Q: The target is a STAS domain-containing protein from Actinomycetota. How does the starting 72-residue minibinder sit on it?

Target: MNSFVVVRLDGAALVWTDWTLNGTVAPELYRVLQELLDTGAKPVVIDLVEVPSIDSSAVAVLAAAAVRAGQLGFGLELRLPGGHAIPVRDAAQLRSALMLAYPTAA

Starting design: METEEERRYRRIKRELERFVELLKHYIRKFIKYFRDARYEFTISEEDPDNEERVVARFKRYLERKMEERERR

Structure prediction before any mutation:
Amino acid sequence: MNSFVVVRLDGAALVWTDWTLNGTVAPELYRVLQELLDTGAKPVVIDLVEVPSIDSSAVAVLAAAAVRAGQLGFGLELRLPGGHAIPVRDAAQLRSALMLAYPTAA
Amino acid sequence: METEEERRYRRIKRELERFVELLKHYIRKFIKYFRDARYEFTISEEDPDNEERVVARFKRYLERKMEERERR
């Protein structure tokens, strides 16, 4: 039901939603993140502070974004419940951070 | 030691987060009735009225969509 909000400022971008991230929305999340990264948005901030749950398809999309950001040398940041912003260096680190914030995402 | 580029990025991230907080009010009130997959906004620090114009355009967009929905 909810949508992704994308805000660009001076080459940086933030993606926000408050919807559960699952297979229904994962394809659009993938498209948004890949477009931002491929168009050179730096950094890309993924704001999950108000996301109540994620599943494995959403984790895979976010991991793909981390891989792509690493290939491009661009910054990717997560904002997780609790308000912490975490710079993400690779997909393994991203998966670890998500599993800590969403223990049932396996 | 934080570089000038790092200070700029921190400031930009704060502004992005602040702008999203402003938009959440309108999004939660209206977007549940519409099927758009994403809403995209571009703001600028170099134009002090840019954010107000972006919000005004978004409000008019929402009002138009609500009018279309109510005409049924």
């Amino acid at each position: 039901m909810n949508s992704f909000v994308v805000v660009r400022l001076d080459g940086a971008a933030l993606v926000w939603t408050d919807w559960t991230l699952n297979g229904t929305v994962a394809p659009e999340l993938y498209r948004v993140l890949q477009e931002l990264l491929d168009t050179g948005a730096k950094p890309v901030v993924i704001d999950l502070v108000e996301v109540p749950s994620i599943d494995s398809s959403a984790v895979a999309v976010l991991a793909a974004a981390a891989v792509r950001a690493g290939q491009l040398g661009f910054g990717l940041e997560l904002r997780l419940p609790g308000g912490h912003a975490i710079p993400v260096r690779d997909a393994a680190q991203l998966r670890s951070a998500l599993m800590l914030a969403y223990p049932t995402a396996a | 030691m934080e570089t000038e580029e790092e200070r700029r990025y921190r400031r930009i991230k704060r502004e992005l987060e602040r702008f999203v907080e402003l938009l959440k009010h309108y999004i939660r009130k209206f977007i549940k009735y519409f099927r758009d997959a994403r809403y995209e906004f571009t703001i600028s620090e170099e134009d002090p009225d840019n954010e107000e114009r972006v919000v005004a355009r978004f409000k008019r967009y929402l009002e138009r969509k609500m009018e279309e929905r109510e005409r049924r």

A: The binder's first helix lies across a hydrophobic patch that includes target V7, L9, L14 and W16. Its first strand pairs with the target's through backbone hydrogen bonds to F4, V6 and R8, and salt bridges flank both elements. All structures and outcomes here are computed, with no experimental confirmation.

Q: What does Y9→Q/E40→V do? Binder Y9 rests on target P43, and E40 lies against target V6, near the like-charged E35.

A: It is expected to hurt badly. The model cannot place the binder reliably, so there are no contacts to explain why.

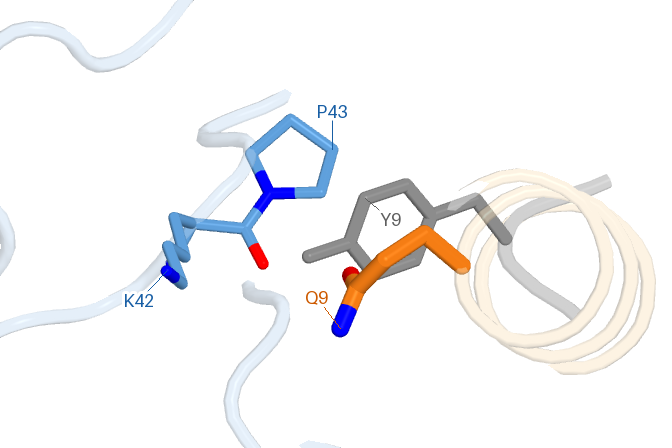
Y9→Q beside target K42 and P43, with the old side chain gray, the new one orange and target residues blue. Dashes in these pictures mark polar contacts in a single prediction; the text follows the consensus of the predictions, so the two can differ.

Q: And I12→A/E40→V? Binder I12 leans on target L9, and E40 on target V6.

A: Predicted affinity is far lower, with no dependable pose. Alanine may cover L9 poorly, but the mutations cannot be separated.

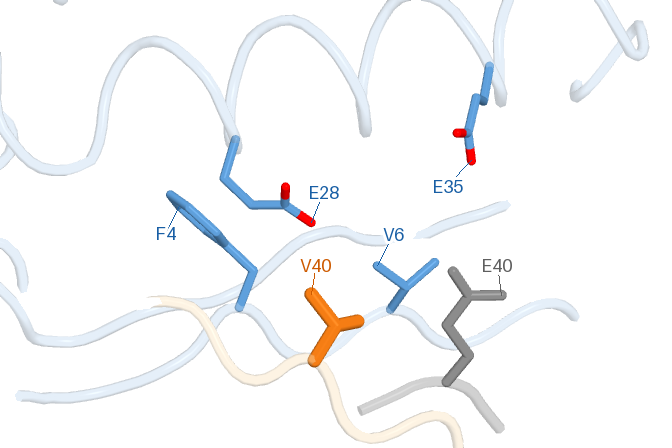
E40→V overlaid on the starting pose, near target V6 and E35.

Q: What about L23→F/I27→T? Binder L23 grazes target V5 and V7, while I27 sits against target V5 and W16.

A: The design is much less likely to bind, by the model, and finds no clear placement. A ring at 23 might crowd the interface, or polar threonine might suit this greasy surface poorly.

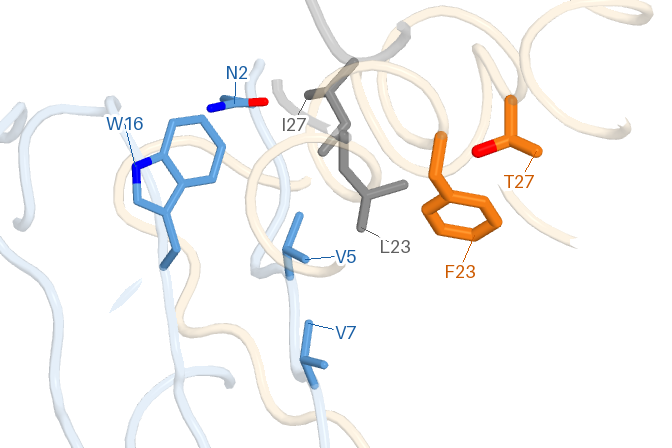
L23→F/I27→T overlaid on the starting pose, near target V5, V7 and W16.

Q: How does D36→L/I43→E fare? Binder D36 hydrogen-bonds through the backbone to target S3. I43 touches target V7 and L9 and pairs with R8's backbone.

A: This is predicted to diminish binding sharply, leaving the pose uncertain. Burying a charge against V7 and L9 is a plausible cost, though D36→L may contribute.

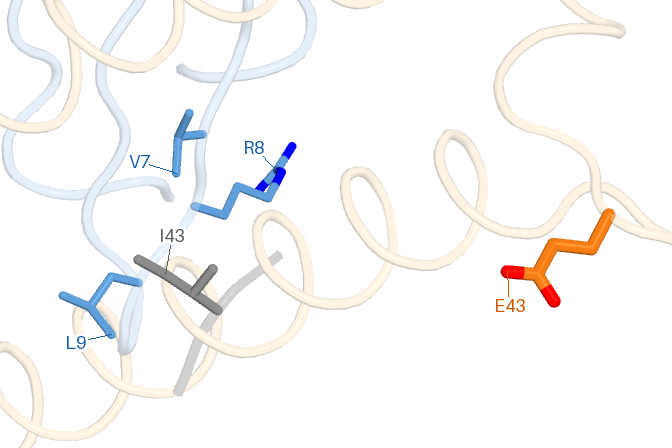
I43→E overlaid on the starting pose, near target V7, R8 and L9.

Q: And L23→Y/R38→L? Binder L23 skims target V5 and V7. R38 touches target F4 and V32 and forms salt bridges with E28 and E35.

A: Predicted affinity drops steeply, and no trustworthy pose emerges. Leucine cannot form those bridges, and tyrosine may be too bulky.

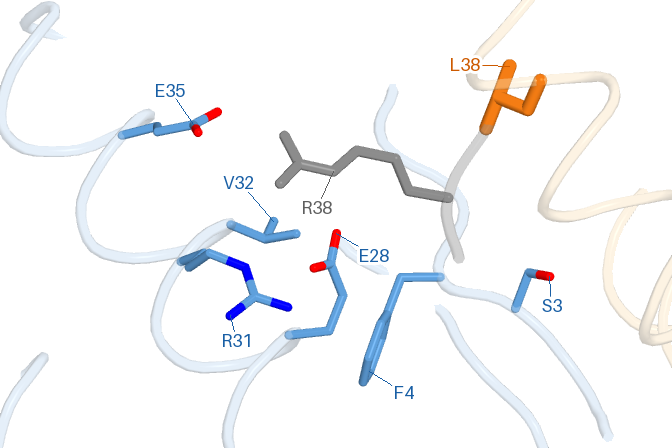
R38→L overlaid on the starting pose, near target F4, E28, V32 and E35.

Q: What if R38→V alone replaces that bridging arginine?

A: It is expected to hurt. Valine touches target F4, E28 and V32, but both salt bridges vanish. Their loss apparently outweighs new backbone hydrogen bonds to target N2 and S3.

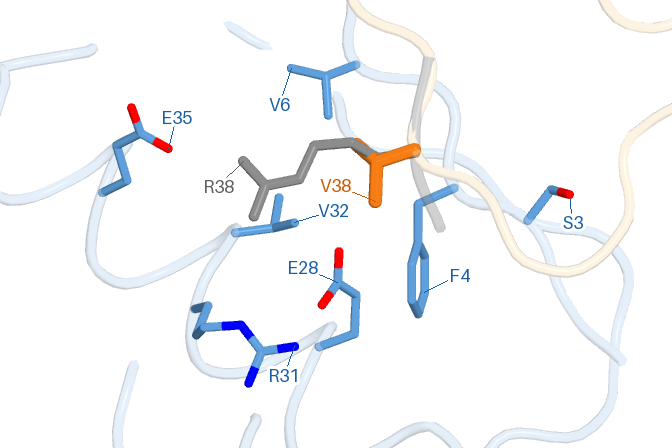
R38→V among target F4, E28, V32 and E35.

Q: What comes of V20→I/A37→M? Binder V20 rests on target W16. A37 pairs with target F4's backbone and touches E28.

A: The pair is predicted to boost binding and becomes the current lead. I20 reaches target L14 as well as W16, while M37 only brushes target N2, S3 and F4. Binder E17 trades its salt bridge with target R79 for a hydrogen bond to H84. Fuller hydrophobic coverage may explain the gain, though neither mutation is isolated.

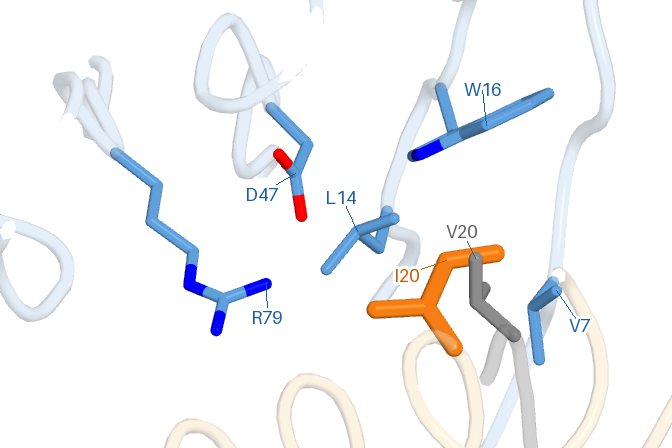
V20→I near target V7, L14 and W16.

Q: And F34→L, in a binder loop that hardly reaches target S3?

A: Predicted affinity is higher, so it joins the current lead. L34 merely grazes target M1, and the contacts do not explain the gain.

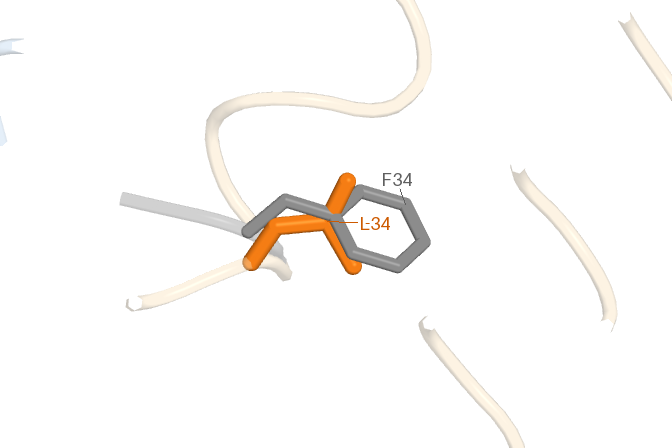
F34→L, with no target residue close enough to draw.

Q: What about R8→Y? In the current lead, binder R8 only brushes target D10.

A: The design is far less likely to bind, by the model. The pose changes, and tyrosine makes no lasting target contact. Positive charge near D10 may matter more than that light touch suggests.

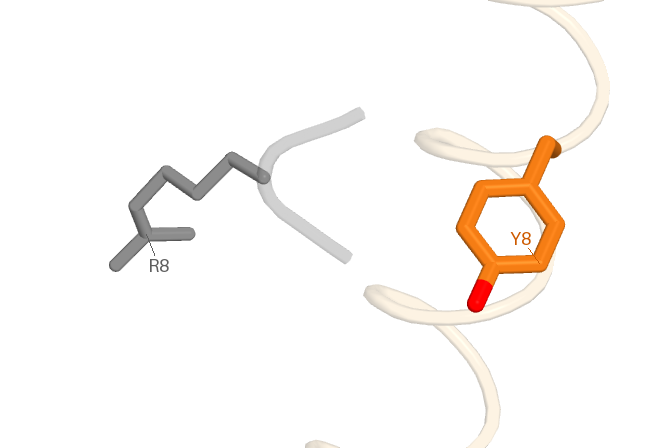
R8→Y with the old binder overlaid on the new pose and no target residue close enough to draw.

Q: How about E17→I/P48→A? Binder E17 touches target R79 and hydrogen-bonds to H84 and A85's backbone. P48 skims target L9.

A: This is expected to help, and both mutations enter the current lead. I17 gives up the hydrogen bonds but stays against R79, and A48 still skims L9. Isoleucine may suit the arginine's hydrocarbon stem, although either mutation could be responsible.

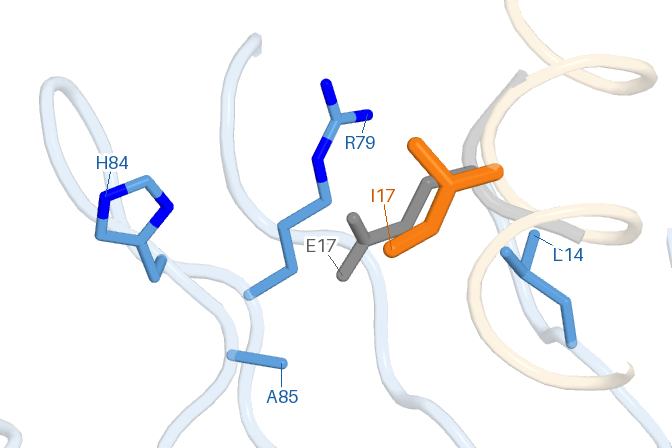
E17→I near target L14, R79, H84 and A85.

Q: And Y39→L/E40→V? Binder Y39 touches target S3 and pairs with the backbone of F4 and V6. E40 touches target V6 and forms a salt bridge with R8.

A: Predicted affinity is about the same, so the current lead stays. L39 meets target V5 and keeps only the V6 pairing, while V40 lies against V6 and R8. Hydrophobic contact perhaps offsets the lost polar bonds.

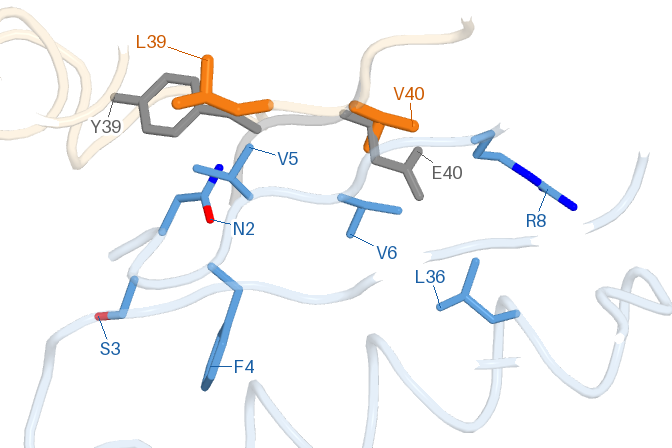
Y39→L/E40→V along target S3, F4, V5, V6 and R8.

Q: What does Y9→Q/I31→K do? Binder Y9 lies against target K42 and P43, and I31 against target M1.

A: The design is more likely to bind, by the model, and becomes the current lead. Q9 keeps both neighbors, while K31 forms a salt bridge with target D18, a plausible but unisolated source of the gain. Y9→Q also appeared in a design that fared badly, so background or partner mutation evidently matters.

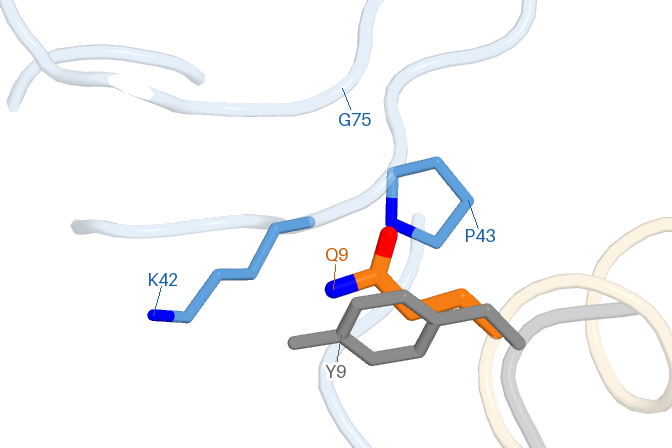
Y9→Q beside target K42, P43 and G75.

Q: And I27→A/E40→I? Binder I27 rests on target V5 and W16, and E40 on target V6, near E35.

A: It is expected to make little difference and is not kept. A27 retains only faint contact, while I40 touches target V6 and R8. A loss and a gain may cancel, or both positions may be tolerant.

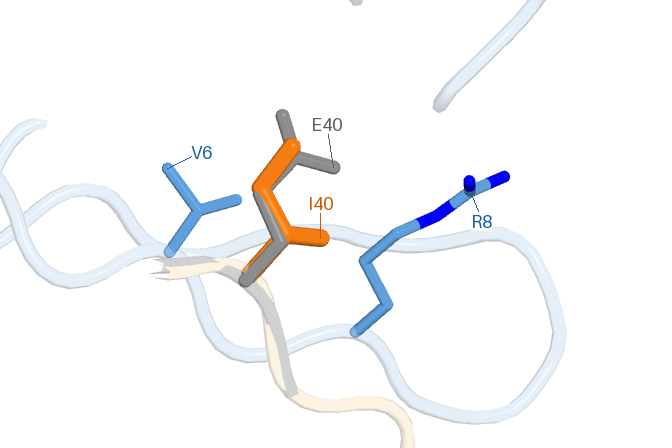
E40→I beside target V6 and R8.

Q: What about E45→P? Binder E45 sits against target D10, another acid.

A: Predicted binding is essentially unchanged, and the current lead holds. Proline removes the like charge but scarcely reaches D10, suggesting that the repulsion costs little.

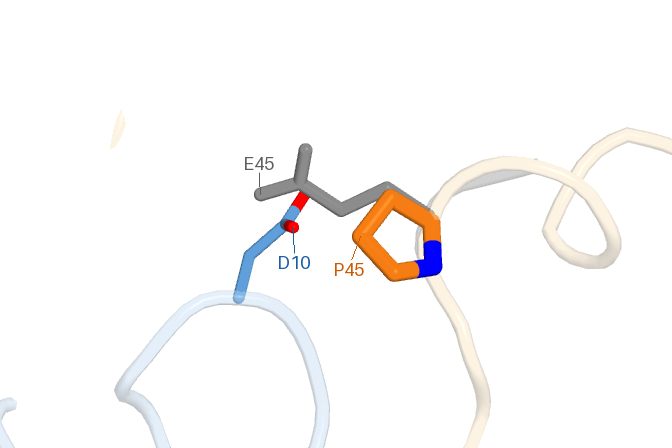
E45→P beside target D10.

Q: How does R8→T/F58→Y fare? Binder R8 now forms a salt bridge and a hydrogen bond with target D10, and F58 touches target V5.

A: The pair is predicted to diminish binding greatly. T8 has no stable target contact, and Y58 just grazes V5. Together with R8→Y, this points to the arginine, though F58→Y may add to the loss.

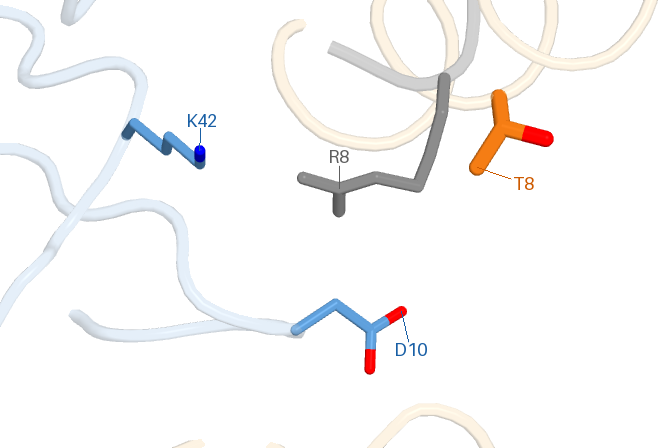
R8→T near target D10 and K42.

Q: And D36→Y/Y39→W? Binder D36 hydrogen-bonds to target S3, while Y39 touches S3 and pairs with target F4 and V6.

A: Predicted affinity is lower. Y36 meets target M1 and W39 meets V5, but the S3 bond goes, as does F4's pairing with binder 37 and 39. The larger rings may unsettle this end of the strand, although Y39→L/E40→V sheds the same bonds without a net penalty.

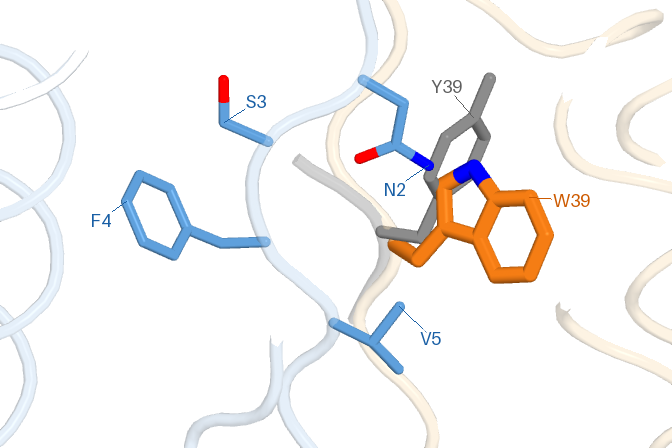
Y39→W near target N2, S3, F4 and V5.

Q: What about R28→M/F41→W? Binder R28 forms a salt bridge with target E50, and F41 pairs with the backbone of target V6 and R8.

A: It is expected to hurt severely, and the model settles on no convincing pose. Methionine cannot make the bridge, and tryptophan might distort the paired strand.

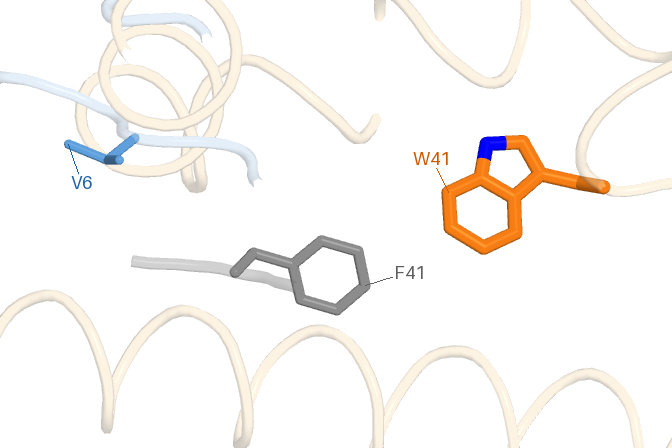
F41→W overlaid on the current lead's pose, near target V6.

Q: And L16→V/K31→R? Binder L16 nestles among target V7, L9, A12, A13 and L14, and K31 bridges to target D18.

A: The design is about as likely to bind, by the model, so neither mutation is kept. V16 reaches only V7 and L14. R31 preserves the bridge and binder R28 adds another to D18, possibly compensating.

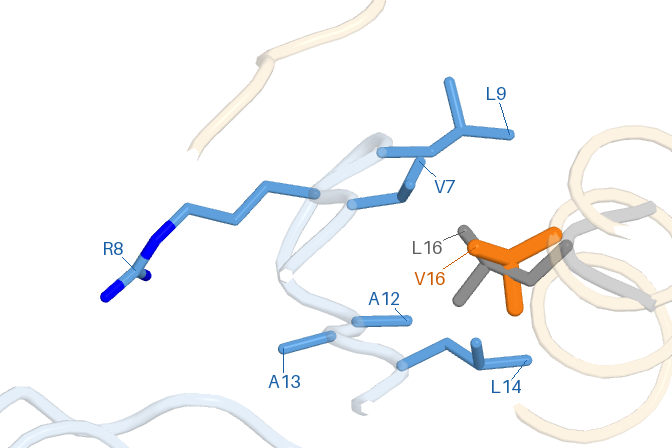
L16→V among target V7, L9, A12, A13 and L14.

Q: What does E15→K/R35→L do? Binder E15 brushes target L9, and R35 rests on target M1.

A: Predicted affinity hardly moves, and the current lead remains. K15 settles against L9, L35 loosens from M1, and binder R8 loses its salt bridge with target D10. These shifts may balance, so that bridge alone seems not to explain R8's value.

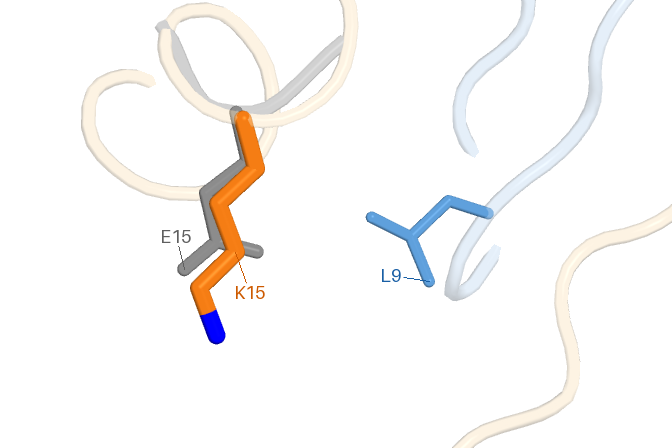
E15→K beside target L9.

Q: Which design is best overall?

A: The one carrying Y9→Q/E17→I/V20→I/I31→K/F34→L/A37→M/P48→A. Its predicted affinity is far higher than the starting design's, and its interface is modelled with confidence.

Final design: METEEERRQRRIKRELIRFIELLKHYIRKFKKYLRDMRYEFTISEEDADNEERVVARFKRYLERKMEERERR

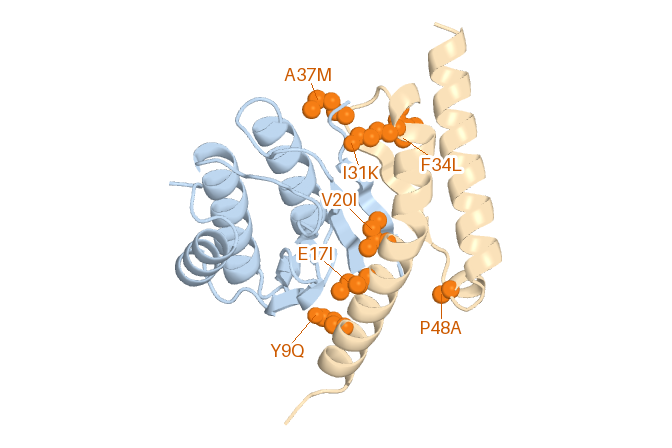
The final complex, with the target pale blue, the binder pale orange and side chains that differ from the start as orange spheres.

Q: What does this target want from a binder?

A: The predictions favor a strand that pairs with target F4, V6 and R8 through binder 37, 39, 41 and 43, beside a helix covering the hydrophobic patch. Aliphatic side chains suit that patch: binder I12, L16 and I43 around target L9, and I20 on target L14 and W16. Binder I17 fits against target R79.

Around the edge, they favor positive charges facing the target's acids. The best evidence is for binder R8 near target D10 and R38 at target E28 and E35, since replacing either alone lowers predicted affinity. Binder K24 and R28 at target E50, and K31 at target D18, follow the same pattern. Binder 15, 35, 40 and 45 look more forgiving in the improved designs.

Besides removing those two arginines, the changes to avoid are aromatic rings at binder 23, charge at 43 and tryptophan at 39 or 41, though these warnings all rest on paired mutations.